The surface we are looking at is one face of a helix, with the strands and loops beside it, on an N-acetyltransferase domain-containing protein from Pseudomonas. The binder covering it is a nanobody.

Here is the target: MDELVIRKISALAPQIRELEAQSVADGFRFLTRLIAEWESGANRFDQQGECFLGVFRNGRLIAVGGLSSDPFSEPGVGRLRRVYVARASRGRNVGKALVQQLLELASEHFRVVRLSTDTPEGAAFYLRCGFRPIQDEHATHMKSLVEIT

And here is the starting design: QVQLVETGGGLVQTGGSLRLSCKASGRTSNIYAMGWFRQAPGKERDFVAKINELINSITYADSVKGRFTISRDNASNMVYLLMNNLKPEDTAVYYCAAKQMIIIGGIPTIRVAYWGQGTQVTVSS

A model of the two together, with the target as the first chain:
Amino acid sequence: MDELVIRKISALAPQIRELEAQSVADGFRFLTRLIAEWESGANRFDQQGECFLGVFRNGRLIAVGGLSSDPFSEPGVGRLRRVYVARASRGRNVGKALVQQLLELASEHFRVVRLSTDTPEGAAFYLRCGFRPIQDEHATHMKSLVEIT
Amino acid sequence: QVQLVETGGGLVQTGGSLRLSCKASGRTSNIYAMGWFRQAPGKERDFVAKINELINSITYADSVKGRFTISRDNASNMVYLLMNNLKPEDTAVYYCAAKQMIIIGGIPTIRVAYWGQGTQVTVSS
């Protein structure tokens, strides 16, 4: 009945503040950083190979996630950033679907995608998305990609 | 659910130019890539060019780089292929393709490729 739509976000809509508030209540600050960096122009996920996606259910924003170059690595390494799923929408594979779309897009531009997560729940989630843990100063998990044209 | 219709094929002399067009209609939301493939008689379908708006990416096959240009008009749901400096080996049926993420039962689970019916391009010596 209801369809989820995954769309590119090119301008932050007011709905991002609702997700930010939830994430802050969960103890996370990365959506606050997203908004600050977007407003200042420091990072809008708008370089070649980069994107910021939203998942919408009946027009309501229920999840976000970004793909960028990894600033701590050489060219060809991407990074997932700012992945968050609204509390009411968890347990429905929304996060996995979003991450899989980001990884498919990443495979066109990056050979490896890295990320950091500091919670057991995040780590378990990314393992289910096909990432493996690594020992590194700037990342906790990675996934090698197969380039497809 | 998505229909792709190509136009603009025809007969052209070596060194000439053609512009192919492809219109997408139907349920076009969540189309994230569009592109062109071609198939000469008796050959496999070969990649030509692709545009992915989500990541600001345009990709060309090596054999067409510098001669072909892909572009997209989102307002009209059109994708174009401008083919310059055409050679006899460019003779083929050209197919428009699109990729879409489909949600079934409220869960985004399927990525589907759609294909047009093709348009013939013939480059004479």

Every structure and every effect on binding here comes from computation, not experiment. Numbering runs sequentially along each chain, without an antibody scheme.

The target's helix presents two acids, Glu104 and Glu108, near hydrophobic Ala97 and Leu105. Alongside lie its Leu4 and Ile6, and a loop carrying Arg92. All mutations are in the binder.

## Variant 1: G106R

We begin in CDR3, where Gly106 only grazes the target's Asp2 and Leu4. Variant G106R is predicted to behave like the starting design, which we keep. The arginine forms a salt bridge with target Asp2 but sits near target Arg92, so attraction and repulsion may cancel.

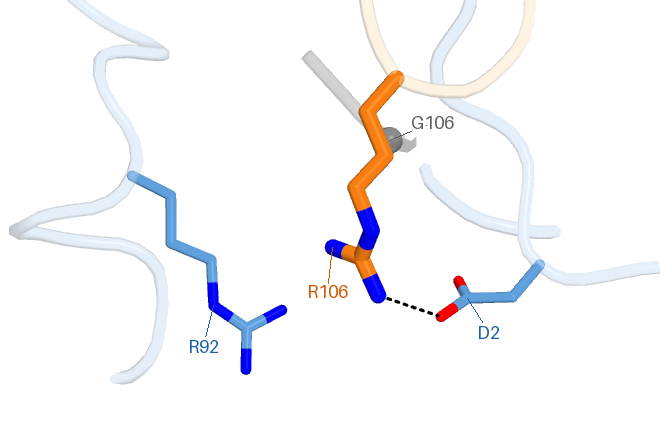
G106R with target Asp2 and Arg92, showing the old side chain in gray, the new in orange and target residues in blue. Here and below, any dashes link polar atoms that lie close in one sampled model; the description keeps to bonds found in a majority of the models.

## Variant 2: Y32E

In CDR1, Tyr32 rests against target Glu104 and hydrogen-bonds to it. The Y32E substitution reduces predicted affinity, and we drop it. The complex cannot be modelled reliably, so we have no new contacts to read. Plausibly, an acid is unwelcome facing another acid.

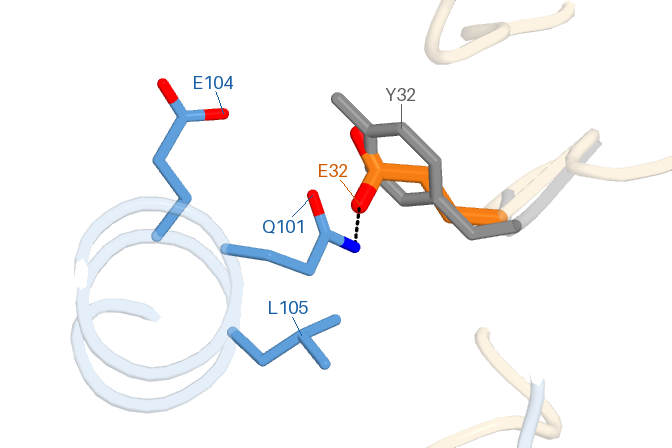
Y32E with target Gln101, Glu104 and Leu105.

## Variant 3: G105P

Gly105, in CDR3, has no lasting contact with the target. G105P likely favors complex formation, and this becomes the best design so far. Proline settles against the target's Leu4 and Arg92. The binder's Asn30 and Ile103 gain hydrogen bonds to that leucine's backbone, although its Ile55 loses contact with target Gly49. The ring may both add contact and steady the loop.

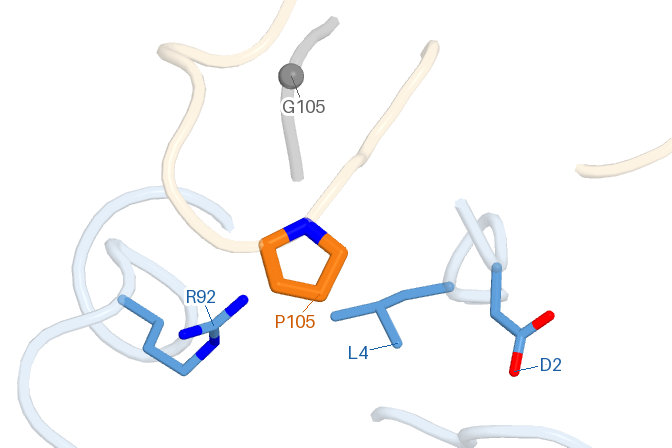
G105P with target Asp2, Leu4 and Arg92, the old binder laid onto the new pose.

## Variant 4: I104G

Next door, Ile104 merely brushes target Asp2. Checked in silico, I104G looks like a downgrade, so we set it aside. Glycine skims target Leu4, while the binder loses contacts elsewhere, including Ile103's backbone bond to Leu4 and Arg27's salt bridge to target Glu3. The effect seems indirect, perhaps through loop shape.

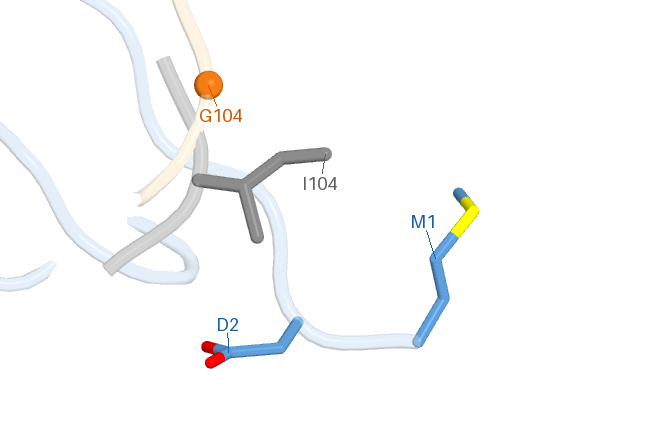
I104G with target Met1 and Asp2.

## Variant 5: I55L and I104G

Now we pair that same mutation with I55L in CDR2, where Ile55 lies against the target's Cys51, Leu105 and Glu108. Predicted binding goes up, and we carry both mutations forward. Leucine keeps the same partners, glycine makes little contact, and binder Ser29 and Asn56 gain contacts with target Glu3 and Lys8, respectively. Since I104G alone fared worse, I55L makes the difference here, possibly through a better-fitting shape.

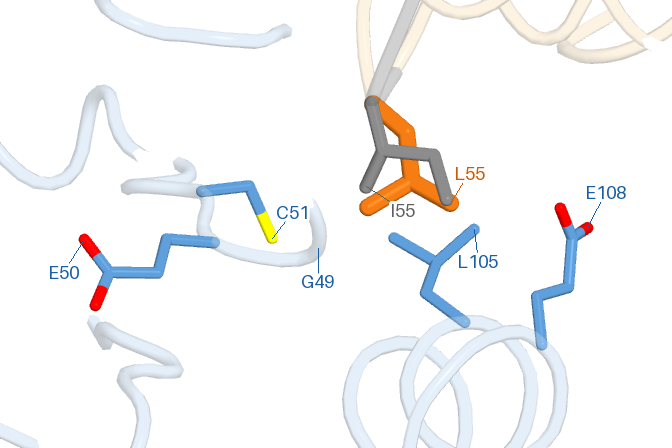
I55L with target Gly49, Glu50, Cys51, Leu105 and Glu108.

## Variant 6: R27G

Arg27, in CDR1, forms a salt bridge with target Glu3. Variant R27G is predicted to match the best design so far, so the arginine stays. Glycine makes no persistent contact, suggesting that the bridge contributes little, as is common when water competes for the charges.

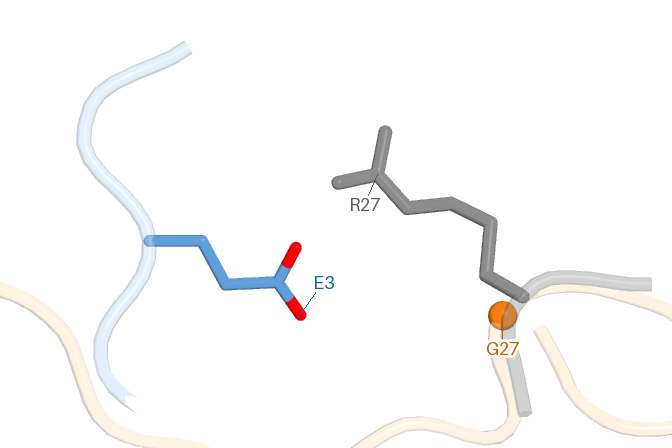
R27G with target Glu3.

## Variant 7: T109L

Thr109, in CDR3, just reaches the target's Ala97 and Gln100. The T109L substitution enhances predicted affinity, and we adopt it. Leucine now sits firmly against Ala97, and binder Arg111 gains a hydrogen bond to target Gln101. A longer, nonpolar side chain probably covers this bit of helix better.

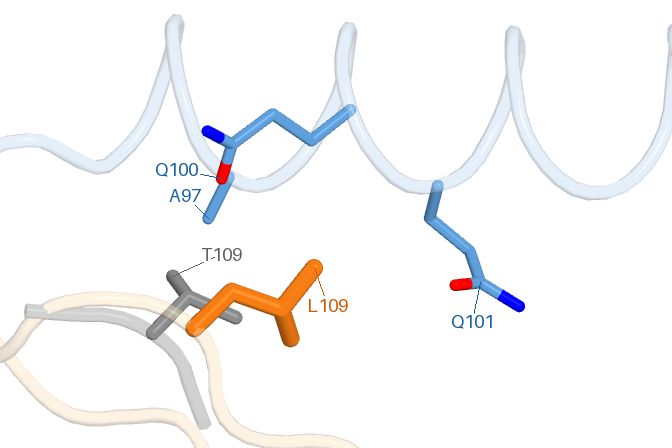
T109L with target Ala97, Gln100 and Gln101.

## Variant 8: P105R

We return to Pro105, nestled against the target's Asp2, Leu4 and Arg92. P105R likely disfavors complex formation by a wide margin, so proline stays. Arginine gains a salt bridge and a backbone hydrogen bond with Asp2, but crowds the target's positive Arg57 and Arg92. Repulsion and the loss of proline's rigidity probably outweigh those gains.

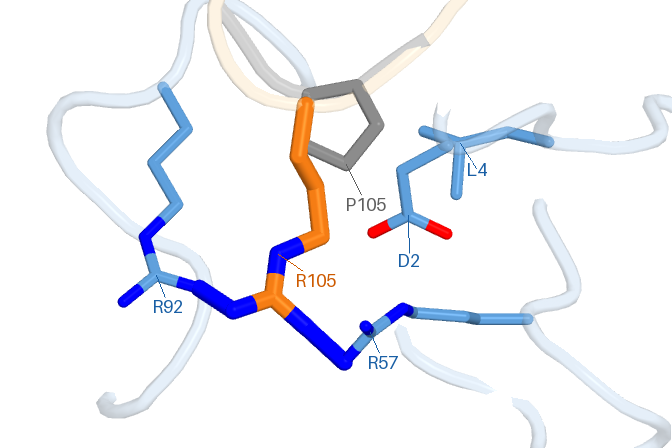
P105R with target Asp2, Leu4, Arg57 and Arg92.

## Variant 9: M101N and I103F

In CDR3, Met101 touches the target's Ile6 and Gln101, while Ile103 touches its Leu4 and Ile6. In silico, M101N with I103F looks like a step down, and we keep neither. Asparagine hydrogen-bonds to Gln101, and phenylalanine adds target Val55, Val94 and Ala97 to its contacts. However, binder Arg111 loses its hydrogen bonds to target Gln100 and Gln101. That may be the cost, but we cannot assign it to either mutation.

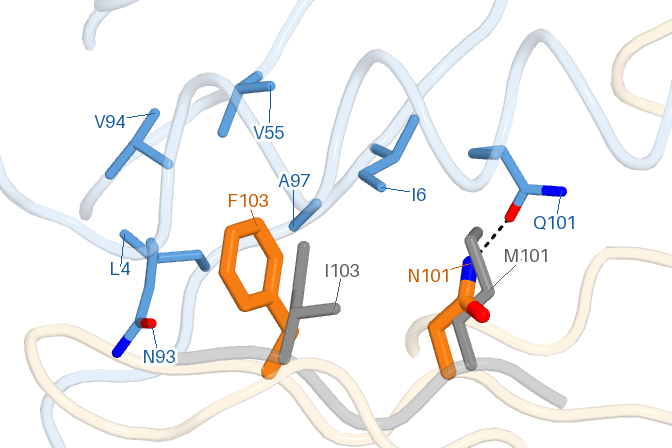
I103F and M101N with target Leu4, Ile6, Val55, Asn93, Val94, Ala97 and Gln101.

## Variant 10: M101V

Here Met101 alone changes, at that same spot beside target Ile6 and Gln101. With M101V, predicted binding rises, and valine joins the best design so far. It makes only slight contact with those two residues, and binder Ser29 loses its hydrogen bond to target Glu3. The contacts do not explain the gain.

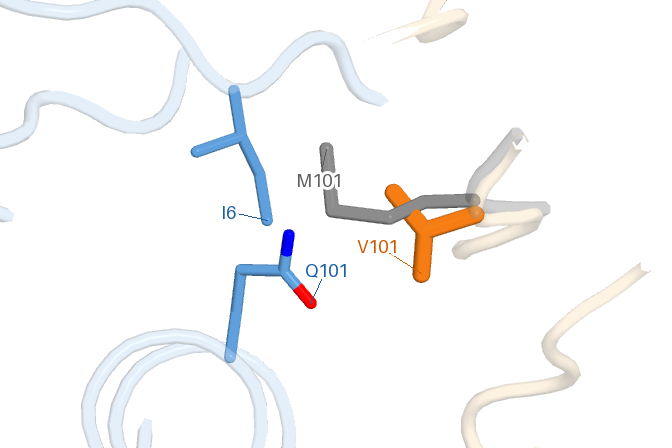
M101V with target Ile6 and Gln101.

## Variant 11: N52H

Asn52, in CDR2, hydrogen-bonds to target Glu108. Variant N52H behaves as a weaker binder in the prediction, so asparagine stays. Histidine keeps the hydrogen bond and adds contact with Glu108, leaving no obvious reason for the decline.

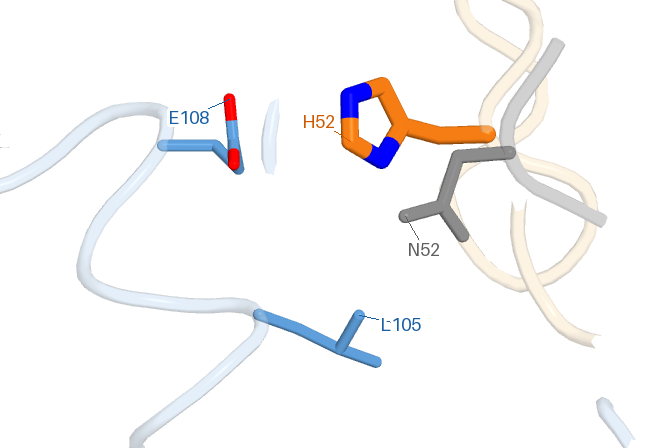
N52H with target Leu105 and Glu108.

## Variant 12: Y32L and L55E

Binder Tyr32 hydrogen-bonds to target Glu104 and touches target Leu105, while binder Leu55 covers the target's Gly49, Cys51, Leu105 and Glu108. Together, Y32L and L55E sharply reduce predicted affinity, and both are dropped. The new leucine contacts target Ile6 and Gln101 but cannot replace tyrosine's hydrogen bond. The glutamate bonds to target His109, yet sits near negative Glu108, which loses its bond to binder Asn52. Both mutations could be hurting.

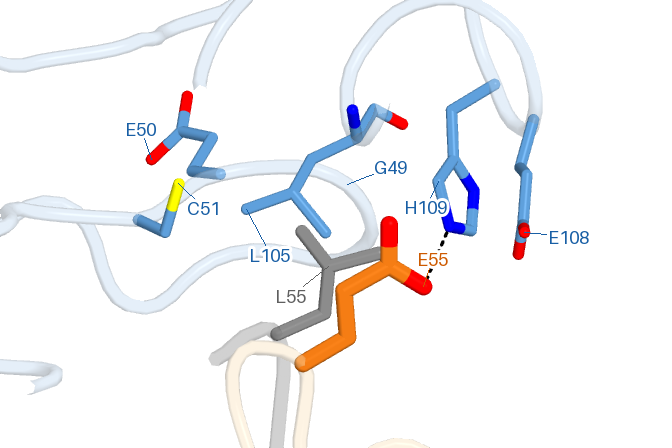
L55E with target Gly49, Glu50, Cys51, Leu105, Glu108 and His109.

## Variant 13: K50H and G104W

Lys50, in CDR2, forms a salt bridge with target Glu108, and binder Gly104 skims target Leu4 and Arg92. K50H with G104W likely leaves complex formation about unchanged, so we take neither. Histidine scarcely reaches Glu108, while tryptophan lies against target Asp2 and Glu3. A loss and a gain may cancel, or both may be minor.

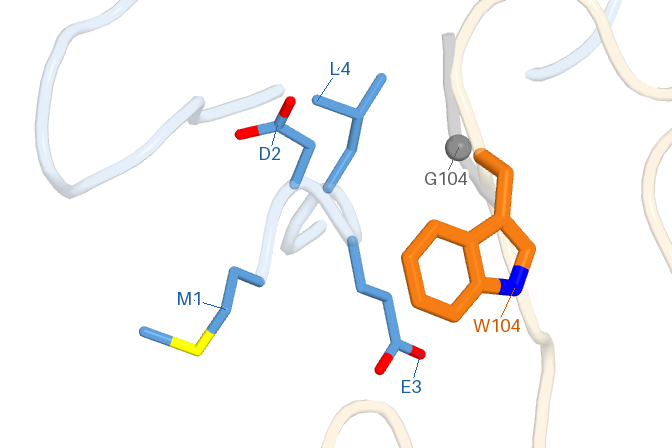
G104W with target Met1, Asp2, Glu3 and Leu4.

## Variant 14: N52L and L55V

Back in CDR2, Asn52 bonds to target Glu108, and Leu55 spans the adjoining patch. Checked in silico, N52L with L55V looks like a wash, and our design stays as it is. Leucine touches Glu108 without a hydrogen bond, and valine keeps only target Cys51 and Leu105. So asparagine's bond seems dispensable in this pairing, where position 55 remains hydrophobic.

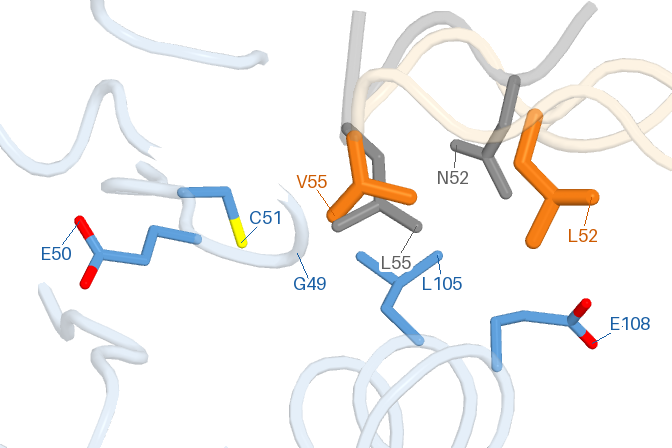
L55V and N52L with target Gly49, Glu50, Cys51, Leu105 and Glu108.

## Variant 15: R27T and R111N

Arg27 pairs with target Glu3, while Arg111, in CDR3, hydrogen-bonds to target Gln101 and the Gln100 backbone and leans on Glu104. With R27T and R111N, predicted binding goes down, so both arginines stay. Threonine makes no lasting contact, asparagine holds only Gln101, and binder Tyr32 loses its bond to Glu104. Because R27G was neutral earlier, the shorter, uncharged residue at 111 is the likelier cause, though it is not tested alone.

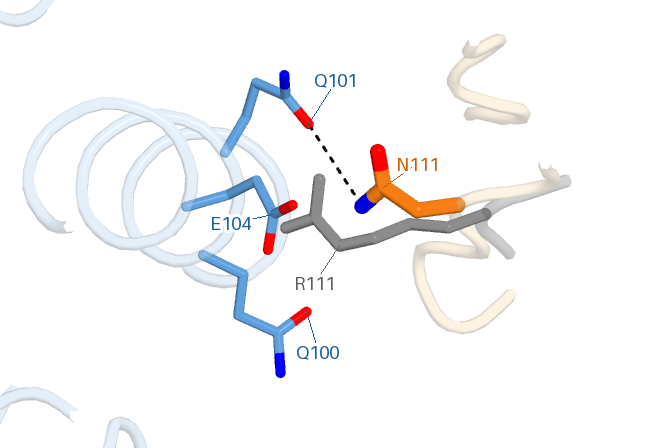
R111N with target Gln100, Gln101 and Glu104.

## Variant 16: I107D and P108Y

Ile107 and Pro108, in CDR3, each lightly touch target Asn93. The variant with I107D and P108Y is predicted to be a poorer binder, and we leave it behind. Aspartate forms salt bridges with target Arg57 and Arg92, while tyrosine stays peripheral. Meanwhile, target Leu4 loses its backbone bond to binder Ile103 and its contact with binder Pro105. Either mutation might shift the loop at a cost the new bridges cannot repay.

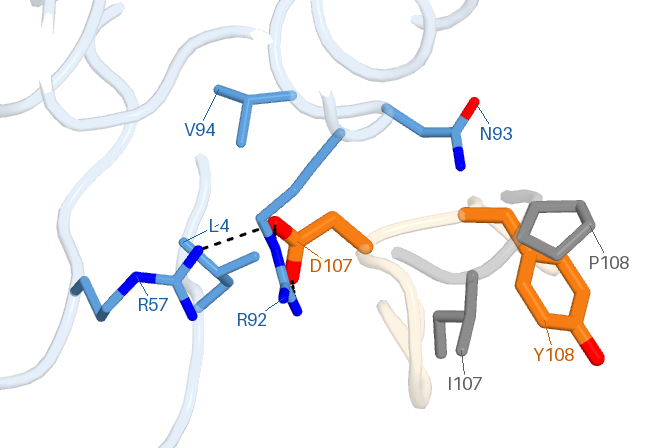
I107D and P108Y with target Leu4, Arg57, Arg92, Asn93 and Val94.

## What this target wants

The best design overall is variant 10, carrying I55L, M101V, I104G, G105P and T109L. It is predicted to bind far better than the start, and its interface is modelled with confidence.

Here is its sequence: QVQLVETGGGLVQTGGSLRLSCKASGRTSNIYAMGWFRQAPGKERDFVAKINELLNSITYADSVKGRFTISRDNASNMVYLLMNNLKPEDTAVYYCAAKQVIIGPGIPLIRVAYWGQGTQVTVSS

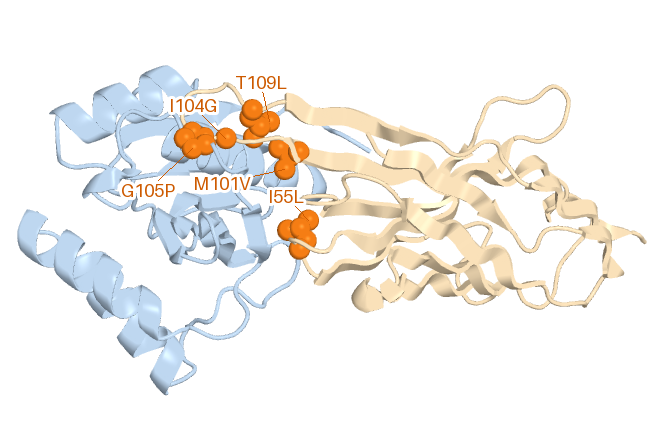
The final complex, with the target in pale blue, the binder in pale orange and side chains that differ from the start as orange spheres.

So what do the predictions favor? At the target's acids, they favor hydrogen-bond donors and positive charge. The binder's Tyr32, Lys99 and Arg111 meet Glu104, and its Lys50 and Asn52 meet Glu108, although those last two can be replaced in certain pairings.

Around these, they favor hydrophobic side chains of modest size. Binder Leu54 and Leu55 cover target Leu105, binder Leu109 covers target Ala97, and valine beats methionine at binder position 101. Against target Leu4, they favor the binder's Pro105 and the backbone hydrogen bond from its Ile103.

The things to avoid appear to be acids facing the acidic helix, arginine at binder position 105, histidine at 52, and changes that pull CDR3 off target Leu4. Finally, be wary of judging a design by its salt bridges: adding them around the target's Asp2 and Arg92 never improves predicted binding in these variants.